How can an antibody grip a site that is part charged helix and part compact, largely nonpolar strand? The thioredoxin domain-containing protein from Sutterella poses this problem. Arginines and a glutamate project from its helical surface, while the neighbouring strands offer small and aliphatic residues along with backbone groups.

The target sequence, which may be one domain of the protein: MAEILNVDEKNYDEVVLKNEKPVILALGASWCGDCRRARPFYERMAQDYEGHLVFASADSDACPNLKKELGVQHIPTMVIFKNGKPLDGRLVEVKTPSELKAFIDAGLAA

The starting antibody Fv: VH: QVQLVQSGAEVKKPGSSVKVSCKASGGTFSISIISWVRQAPGQGLEYLGWILPIIDWAKYNEKFKGRVTITADKSTSTAYMELSSLRSEDTAVYYCAREDFDYDTDEELYYWGQGTMVTVSS VL: DVVMTQSPLSLPVTLGQPASISCRSSQSLLDTGWLAERYWFQQRPGQSPRRLIYRVSTLDSGVPDRFSGSGSGTDFTLKISRVEAEDVGVYYCMQTSLKSSTFGQGTKLEIK

In silico complex, binder last:
Amino acid sequence: MAEILNVDEKNYDEVVLKNEKPVILALGASWCGDCRRARPFYERMAQDYEGHLVFASADSDACPNLKKELGVQHIPTMVIFKNGKPLDGRLVEVKTPSELKAFIDAGLAA
Amino acid sequence: QVQLVQSGAEVKKPGSSVKVSCKASGGTFSISIISWVRQAPGQGLEYLGWILPIIDWAKYNEKFKGRVTITADKSTSTAYMELSSLRSEDTAVYYCAREDFDYDTDEELYYWGQGTMVTVSS
Amino acid sequence: DVVMTQSPLSLPVTLGQPASISCRSSQSLLDTGWLAERYWFQQRPGQSPRRLIYRVSTLDSGVPDRFSGSGSGTDFTLKISRVEAEDVGVYYCMQTSLKSSTFGQGTKLEIK
Repeated sequence: MAEILNVDEKNYDEVVLKNEKPVILALGASWCGDCRRARPFYERMAQDYEGHLVFASADSDACPNLKKELGVQHIPTMVIFKNGKPLDGRLVEVKTPSELKAFIDAGLAA
Repeated sequence: QVQLVQSGAEVKKPGSSVKVSCKASGGTFSISIISWVRQAPGQGLEYLGWILPIIDWAKYNEKFKGRVTITADKSTSTAYMELSSLRSEDTAVYYCAREDFDYDTDEELYYWGQGTMVTVSS
Repeated sequence: DVVMTQSPLSLPVTLGQPASISCRSSQSLLDTGWLAERYWFQQRPGQSPRRLIYRVSTLDSGVPDRFSGSGSGTDFTLKISRVEAEDVGVYYCMQTSLKSSTFGQGTKLEIK
């Protein structure tokens, strides 16, 4: 039903930068407890915002160049892209579903 | 110390419903994922669904969609699984399981209840 | 729809010998990386299951170090370096993903 696309350094350009819809990209890692907590929040948002933006995720350990390019230092970090460019704001180490919803709403309105 | 205590065994007639409870102690119930799993006699484990109590969001195995309802009561730290339109093949032990995370130690935690036998017979 | 396939389904082992159990997830869905997890569970006769391994290779608390997990992509393995009598039971792999959580069929380990 609602899909979260897997992004790596090979498909990042096609999935994220060349996408005609807004894209939210979450960088995380399986060893990360904050990432594990965020997972159901992210899944819920993918369901609620289906058709409004594309949800994607990337493994930060497998994507060192992307992590560096985006300046990601703490995980999970979520970045919204429009027209191939990242928006200014970042959601870092999200703690609640409300924070994530507010972040997405703000990105869509920008 | 986290514990999951389930309600007692039940004998049900075909066509009825059963509601199994799973009371959690310790940890933070509202942000834990509570899963329900069943095991028919001599069979493997079968996943039914889960709930995240903080946003009251449940997700179900497609096989059981329409017959299973999973809920949670944060004030009593209790999760519930209700299965309707019971058939003989629903005879199984029903387990709850709790997935939690200790943010102080970065330790993933996974606990099982003791199981609840549900027997469906005429 | 993610399918978890275990091999073998029955595993008779002599005490003190190694044992190895394979688990493969289907490729019919996109791999979600860190949004998915791979667990191994042990169910001793008459008991509730208990988790042995999470994060592919991390031992749960209290699990003996003769157990190990490995794998990547769709292929995962549980190994017991030297089987002991207490290891008798059924072993299940499990995947949690964005679409569903599913168990493998189980592998029954017996002492021959």

All structures and outcomes here are computed rather than measured. Binder residues carry H: for the heavy chain or L: for the light chain, and target residues have no prefix. Numbering is sequential along each chain. Each mutant is built from, and compared with, the incumbent, the best design so far.

In CDR-L1, L:Leu30 only grazes Glu3. True or false: the L:Leu30→Ala mutant is predicted to bind less tightly than the starting design?

Result: False. It is predicted to bind more tightly and becomes the incumbent. The alanine's backbone hydrogen-bonds to Asn6, and H:Lys59 gains a hydrogen bond to Gln47, although L:Arg55 loses its bond to the Ser30 backbone. Trimming an underused side chain may let the loop settle closer.

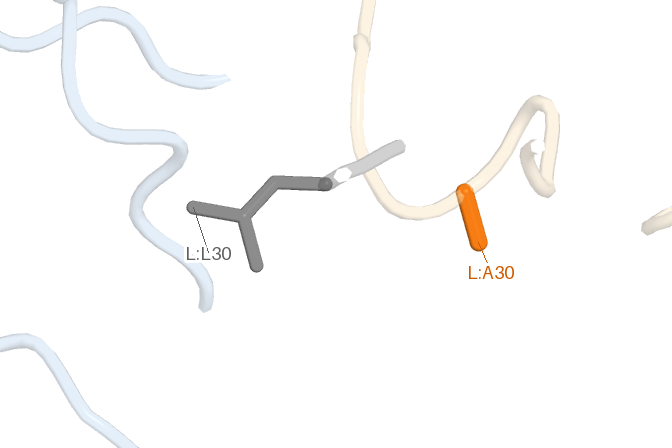
L:Leu30→Ala, with the old binder laid onto the new pose, the old side chain gray and the new one orange; target residues, blue in other close-ups, are too distant to be drawn. Dashes in these pictures mark polar contacts in a single prediction; a bond that most other predictions lack is treated as absent in the text.

L:Arg55, in CDR-L2, rests against Ser30 and Trp31 and hydrogen-bonds to the Trp31 backbone. In which direction does L:Arg55→Lys shift predicted affinity?

Result: Downward. Computed affinity drops, and the incumbent stays. The mutant cannot be placed reliably on the target. Lysine keeps the charge, so arginine's flat, hydrogen-bonding guanidinium group is probably what suits this target loop.

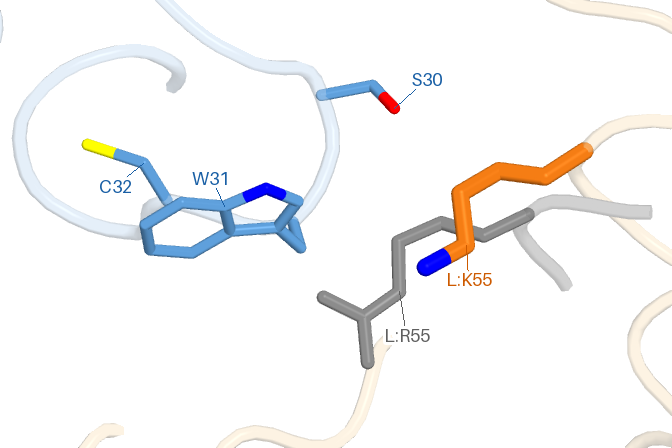
L:Arg55→Lys beside target Ser30, Trp31 and Cys32.

L:Leu98, in CDR-L3, lies against the helical residues Arg39, Pro40 and Glu43. Could you tell me whether L:Leu98→Pro is expected to lose or gain affinity?

Result: It gains predicted affinity, and the proline is carried forward. Proline touches only Glu43, but H:Trp50 now meets Pro40 and the L:Trp34 backbone bonds to Arg39. H:Lys59 trades its Gln47 hydrogen bond for a salt bridge with Glu43. A compact, rigid residue may help both chains seat against the helix.

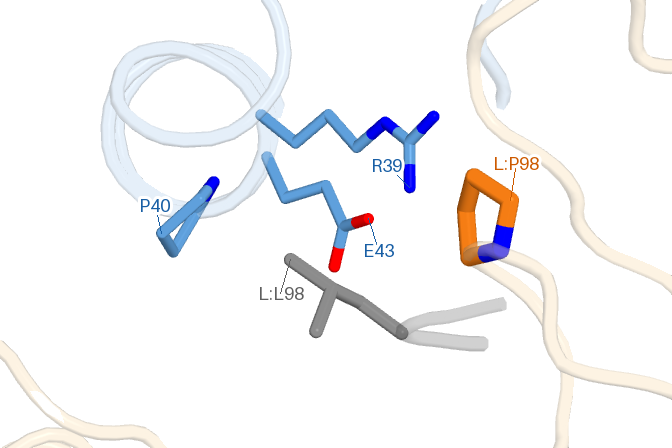
L:Leu98→Pro beside target Arg39, Pro40 and Glu43.

H:Trp57, in CDR-H2, spreads across Glu43, Arg44 and Gln47. True or false: H:Trp57→Gln is predicted to bind less tightly than the incumbent?

Result: True. Modelled binding is far weaker, and tryptophan stays. No trustworthy pose emerges, so the new contacts are unknown. The broad indole probably covers the carbon stems of these long polar side chains in a way glutamine cannot.

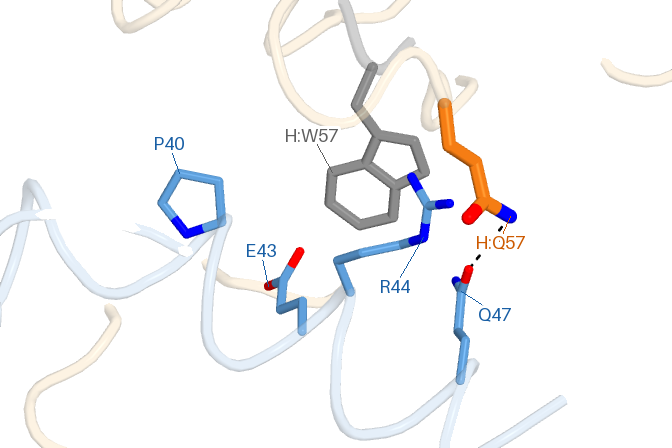
H:Trp57→Gln with target Pro40, Glu43, Arg44 and Gln47.

With L:Pro98 in place, L:Arg55 leans on Trp31 and bonds to its backbone. Which way does L:Arg55→Lys move predicted affinity in this background?

Result: Downward again in the prediction, so arginine is retained. Lysine lies against Arg36 instead of Trp31. It gives up the backbone bond and sits near another positive charge, either of which could explain the loss.

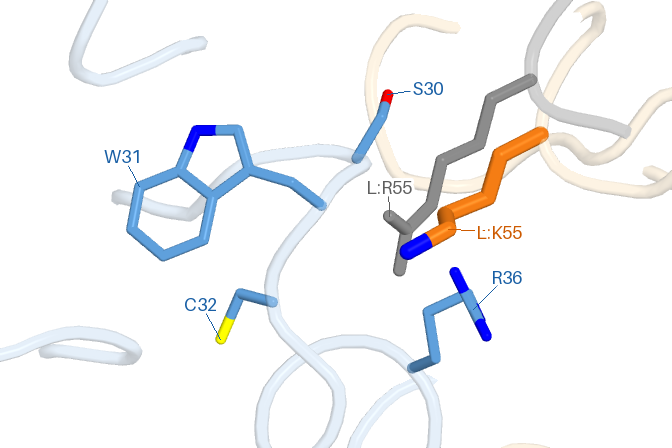
L:Arg55→Lys with target Ser30, Trp31, Cys32 and Arg36.

H:Tyr103, in CDR-H3, sits against Gly33 and Arg37. Would you say that H:Tyr103→Glu loses or gains computed affinity?

Result: Neither. Predicted binding is about the same, and the incumbent is kept. Glutamate only brushes Arg37. Perhaps the tyrosine packing contributes little, or attraction to the arginine-rich helix offsets its loss.

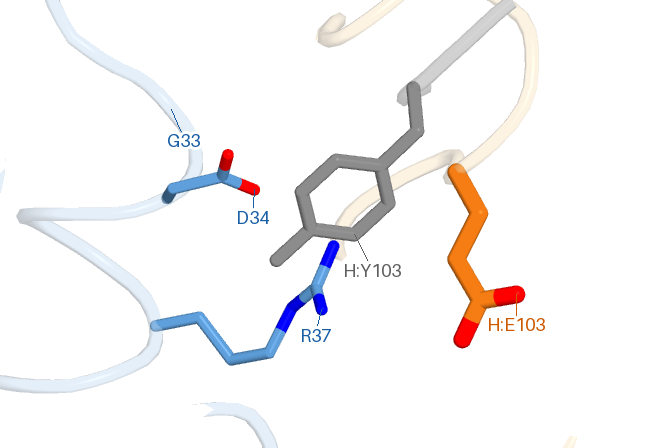
H:Tyr103→Glu near target Gly33, Asp34 and Arg37.

L:Leu35, in CDR-L1, nestles among Ile4, Arg39 and Ser57. True or false: L:Leu35→Tyr is expected to bind less tightly than the incumbent?

Result: True. Predicted binding falls sharply, and the mutation is dropped. The mutant has no dependable pose. This niche, where loop, helix and strand meet, may fit leucine's shape too closely to accept a long ring with a polar tip.

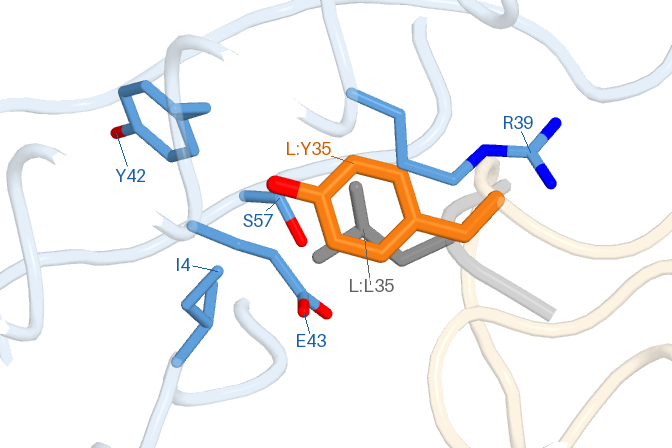
L:Leu35→Tyr among target Ile4, Arg39, Tyr42, Glu43 and Ser57.

Nearby in CDR-L1, L:Gly33 makes only glancing contact with Asn6. Can you predict the direction in which L:Gly33→Glu shifts affinity?

Result: Steeply downward in the computed comparison, so glycine stays. Glutamate also just skims Asn6. L:Thr32 gains contact with Ala62, but the backbone bond from L:Ala30 to Asn6 disappears. Glycine may permit a loop shape that a larger, less flexible backbone unit disturbs.

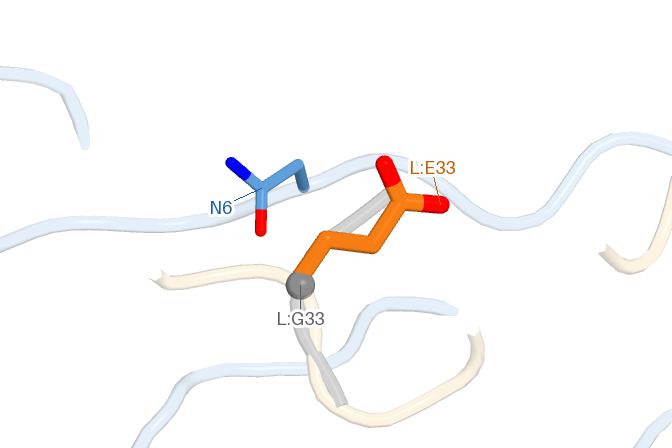
L:Gly33→Glu near target Asn6.

L:Thr32, in the same loop, scarcely reaches Asn6. Could you tell me whether L:Thr32→Phe loses or gains predicted affinity?

Result: It gains a great deal of predicted affinity and becomes the incumbent. Phenylalanine makes only marginal contact with Ser57, so the contacts do not explain the improvement.

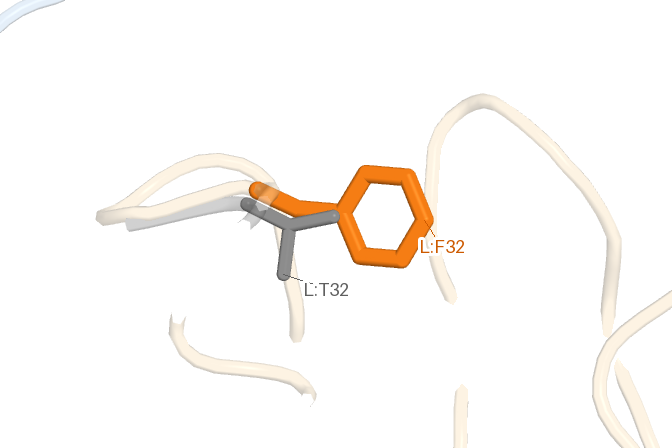
L:Thr32→Phe, with no target residue close enough to be drawn.

L:Trp34, in CDR-L1, contacts the stretch from Ala26 to Ala29, as well as Cys35, Arg39 and Ser57. It hydrogen-bonds to the Ala58 backbone, and its own backbone bonds to Arg39. True or false: L:Trp34→Ser is predicted to bind less tightly than the incumbent?

Result: True. Computed binding is far weaker, and tryptophan is kept. The mutant's placement is uncertain. The small residues along these strands probably leave a hollow that an indole fills and serine cannot.

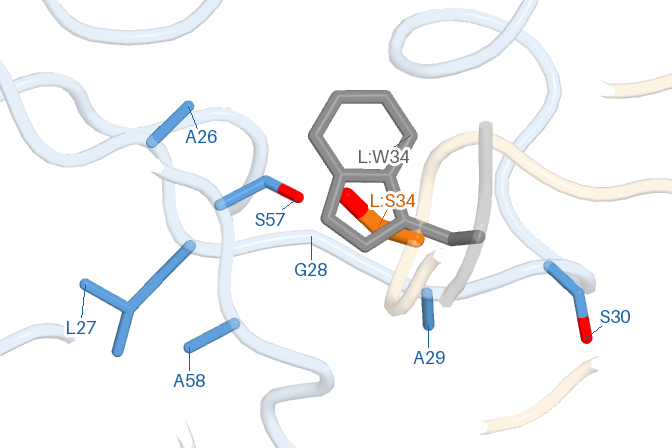
L:Trp34→Ser with target Ala26 through Ser30, Ser57 and Ala58.

L:Leu35 still contacts Ile4, Arg39 and Ser57. In which direction does L:Leu35→Val shift modelled affinity?

Result: Downward, with a large predicted loss, so leucine remains. Valine touches Arg39 and bonds to it through the backbone, but no longer reaches Ile4 or Ser57. L:Trp34 also loses its packing against Arg39. Since both the smaller valine and the larger tyrosine fare badly, the niche seems to select for leucine's length and shape.

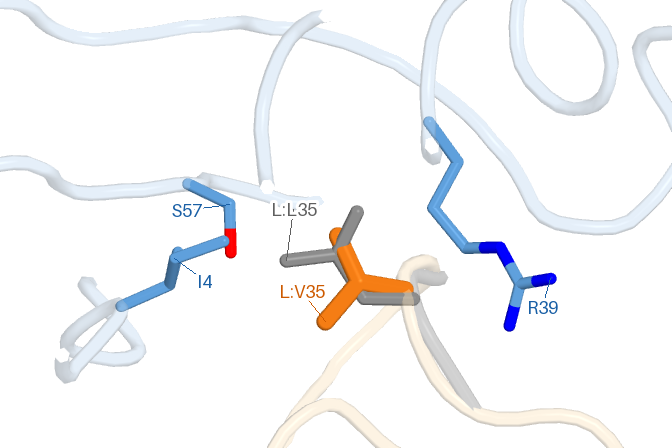
L:Leu35→Val among target Ile4, Arg39 and Ser57.

H:Lys59, in CDR-H2, forms a salt bridge with Glu43. Would you expect H:Lys59→Asn to lose or gain affinity?

Result: It loses predicted affinity, and the incumbent stands. Asparagine makes no lasting target contact. Arg39 gains hydrogen bonds with L:Thr96 and the L:Leu35 backbone, but loses its contacts with L:Trp34 and its salt bridge with L:Glu37. A short, neutral side chain probably cannot replace lysine's reach and charge.

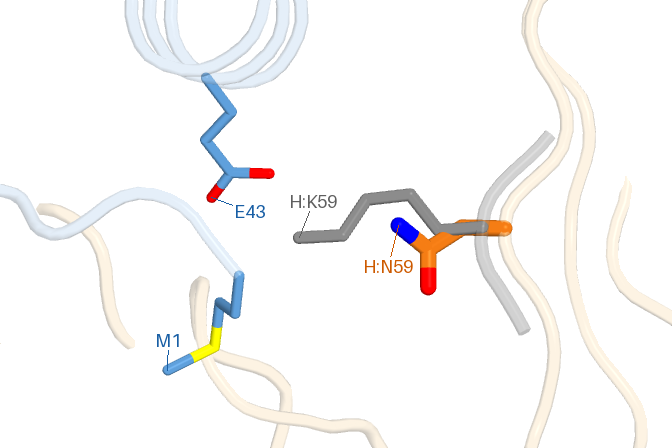
H:Lys59→Asn with target Met1 and Glu43.

H:Leu52, also in CDR-H2, covers the nonpolar pair Pro40 and Phe41. True or false: H:Leu52→Trp is modelled as binding less tightly than the incumbent?

Result: True. Predicted binding weakens, and leucine stays. Tryptophan keeps only the Pro40 contact. L:Trp34 loses its hold on Leu27 and Arg39, while the L:Leu35 backbone picks up a bond to Arg39. The extra bulk may nudge the binder enough to disturb the light chain's fit.

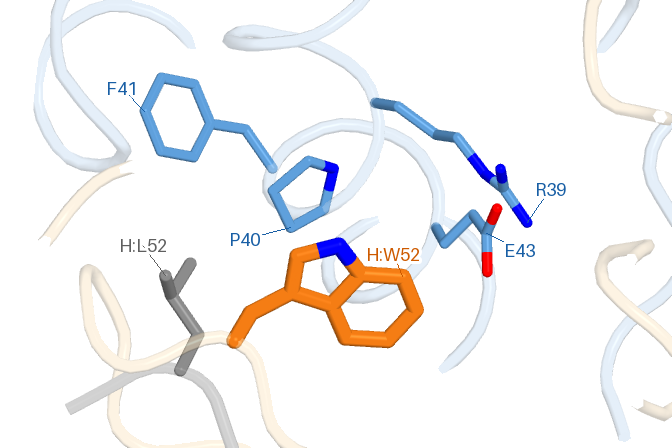
H:Leu52→Trp beside target Arg39, Pro40, Phe41 and Glu43.

L:Pro98, in CDR-L3, rests on Glu43. Which way does L:Pro98→Ser shift predicted affinity?

Result: Far downward in the prediction, so proline is retained. Serine still touches Glu43, and L:Trp34 gains a bond to the Ala26 backbone. However, Arg39 loses both its packing with L:Trp34 and its salt bridge with L:Glu37. Proline outperforms leucine and serine although all three touch Glu43, which suggests that its value lies in shaping the loop.

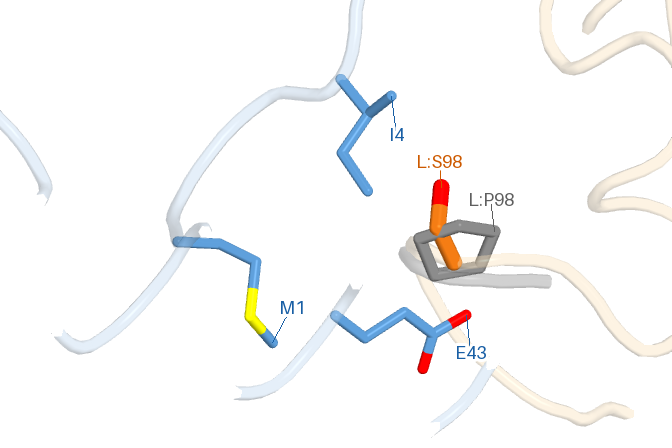
L:Pro98→Ser with target Met1, Ile4 and Glu43.

H:Asp100, in CDR-H3, has no persistent contact with the target. Could you tell me whether H:Asp100→Ser loses or gains computed affinity?

Result: Neither. Predicted affinity is roughly unchanged, and the incumbent stays. Serine makes no steady contact either, so this side chain probably contributes little to the interface.

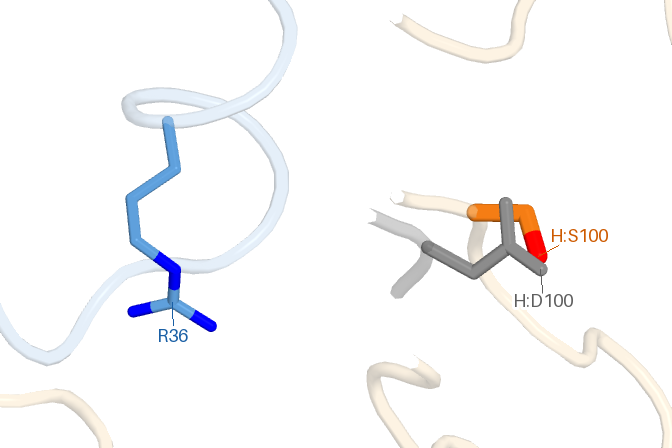
H:Asp100→Ser near target Arg36.

The best design overall is L:Leu30→Ala/L:Thr32→Phe/L:Leu98→Pro. It is predicted to bind far better than the start, and its interface is modelled with confidence.

Its sequence: VH: QVQLVQSGAEVKKPGSSVKVSCKASGGTFSISIISWVRQAPGQGLEYLGWILPIIDWAKYNEKFKGRVTITADKSTSTAYMELSSLRSEDTAVYYCAREDFDYDTDEELYYWGQGTMVTVSS VL: DVVMTQSPLSLPVTLGQPASISCRSSQSLADFGWLAERYWFQQRPGQSPRRLIYRVSTLDSGVPDRFSGSGSGTDFTLKISRVEAEDVGVYYCMQTSPKSSTFGQGTKLEIK

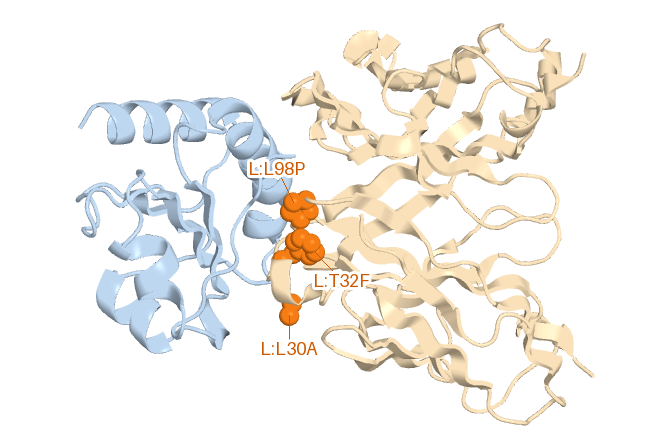
The whole final complex, with the target pale blue, the binder pale orange and the side chains that differ from the start as orange spheres.

What, then, does this target want? Against the strands, the predictions favor a large aromatic residue that can donate a hydrogen bond, L:Trp34, beside the medium-sized aliphatic L:Leu35. Along the helix they favor the broad ring of H:Trp57, the modest nonpolar bulk of H:Leu52 and the long, positive H:Lys59 opposite Glu43. At Trp31, they prefer L:Arg55 to lysine. The acidic H:Glu99 and L:Glu37 pair with Arg36 and Arg39 in the model, although no mutant tests them directly.

Residues with few contacts matter too. The predictions favor the small L:Ala30, the flexible L:Gly33, the rigid L:Pro98 and, for unclear reasons, the aromatic L:Phe32. H:Asp100 and H:Tyr103 each tolerate the one replacement tried. The predictions argue against exchanging L:Trp34 or H:Trp57 for a smaller polar residue, resizing L:Leu35, enlarging H:Leu52, or giving up the glycine and proline that appear to shape the light-chain loops.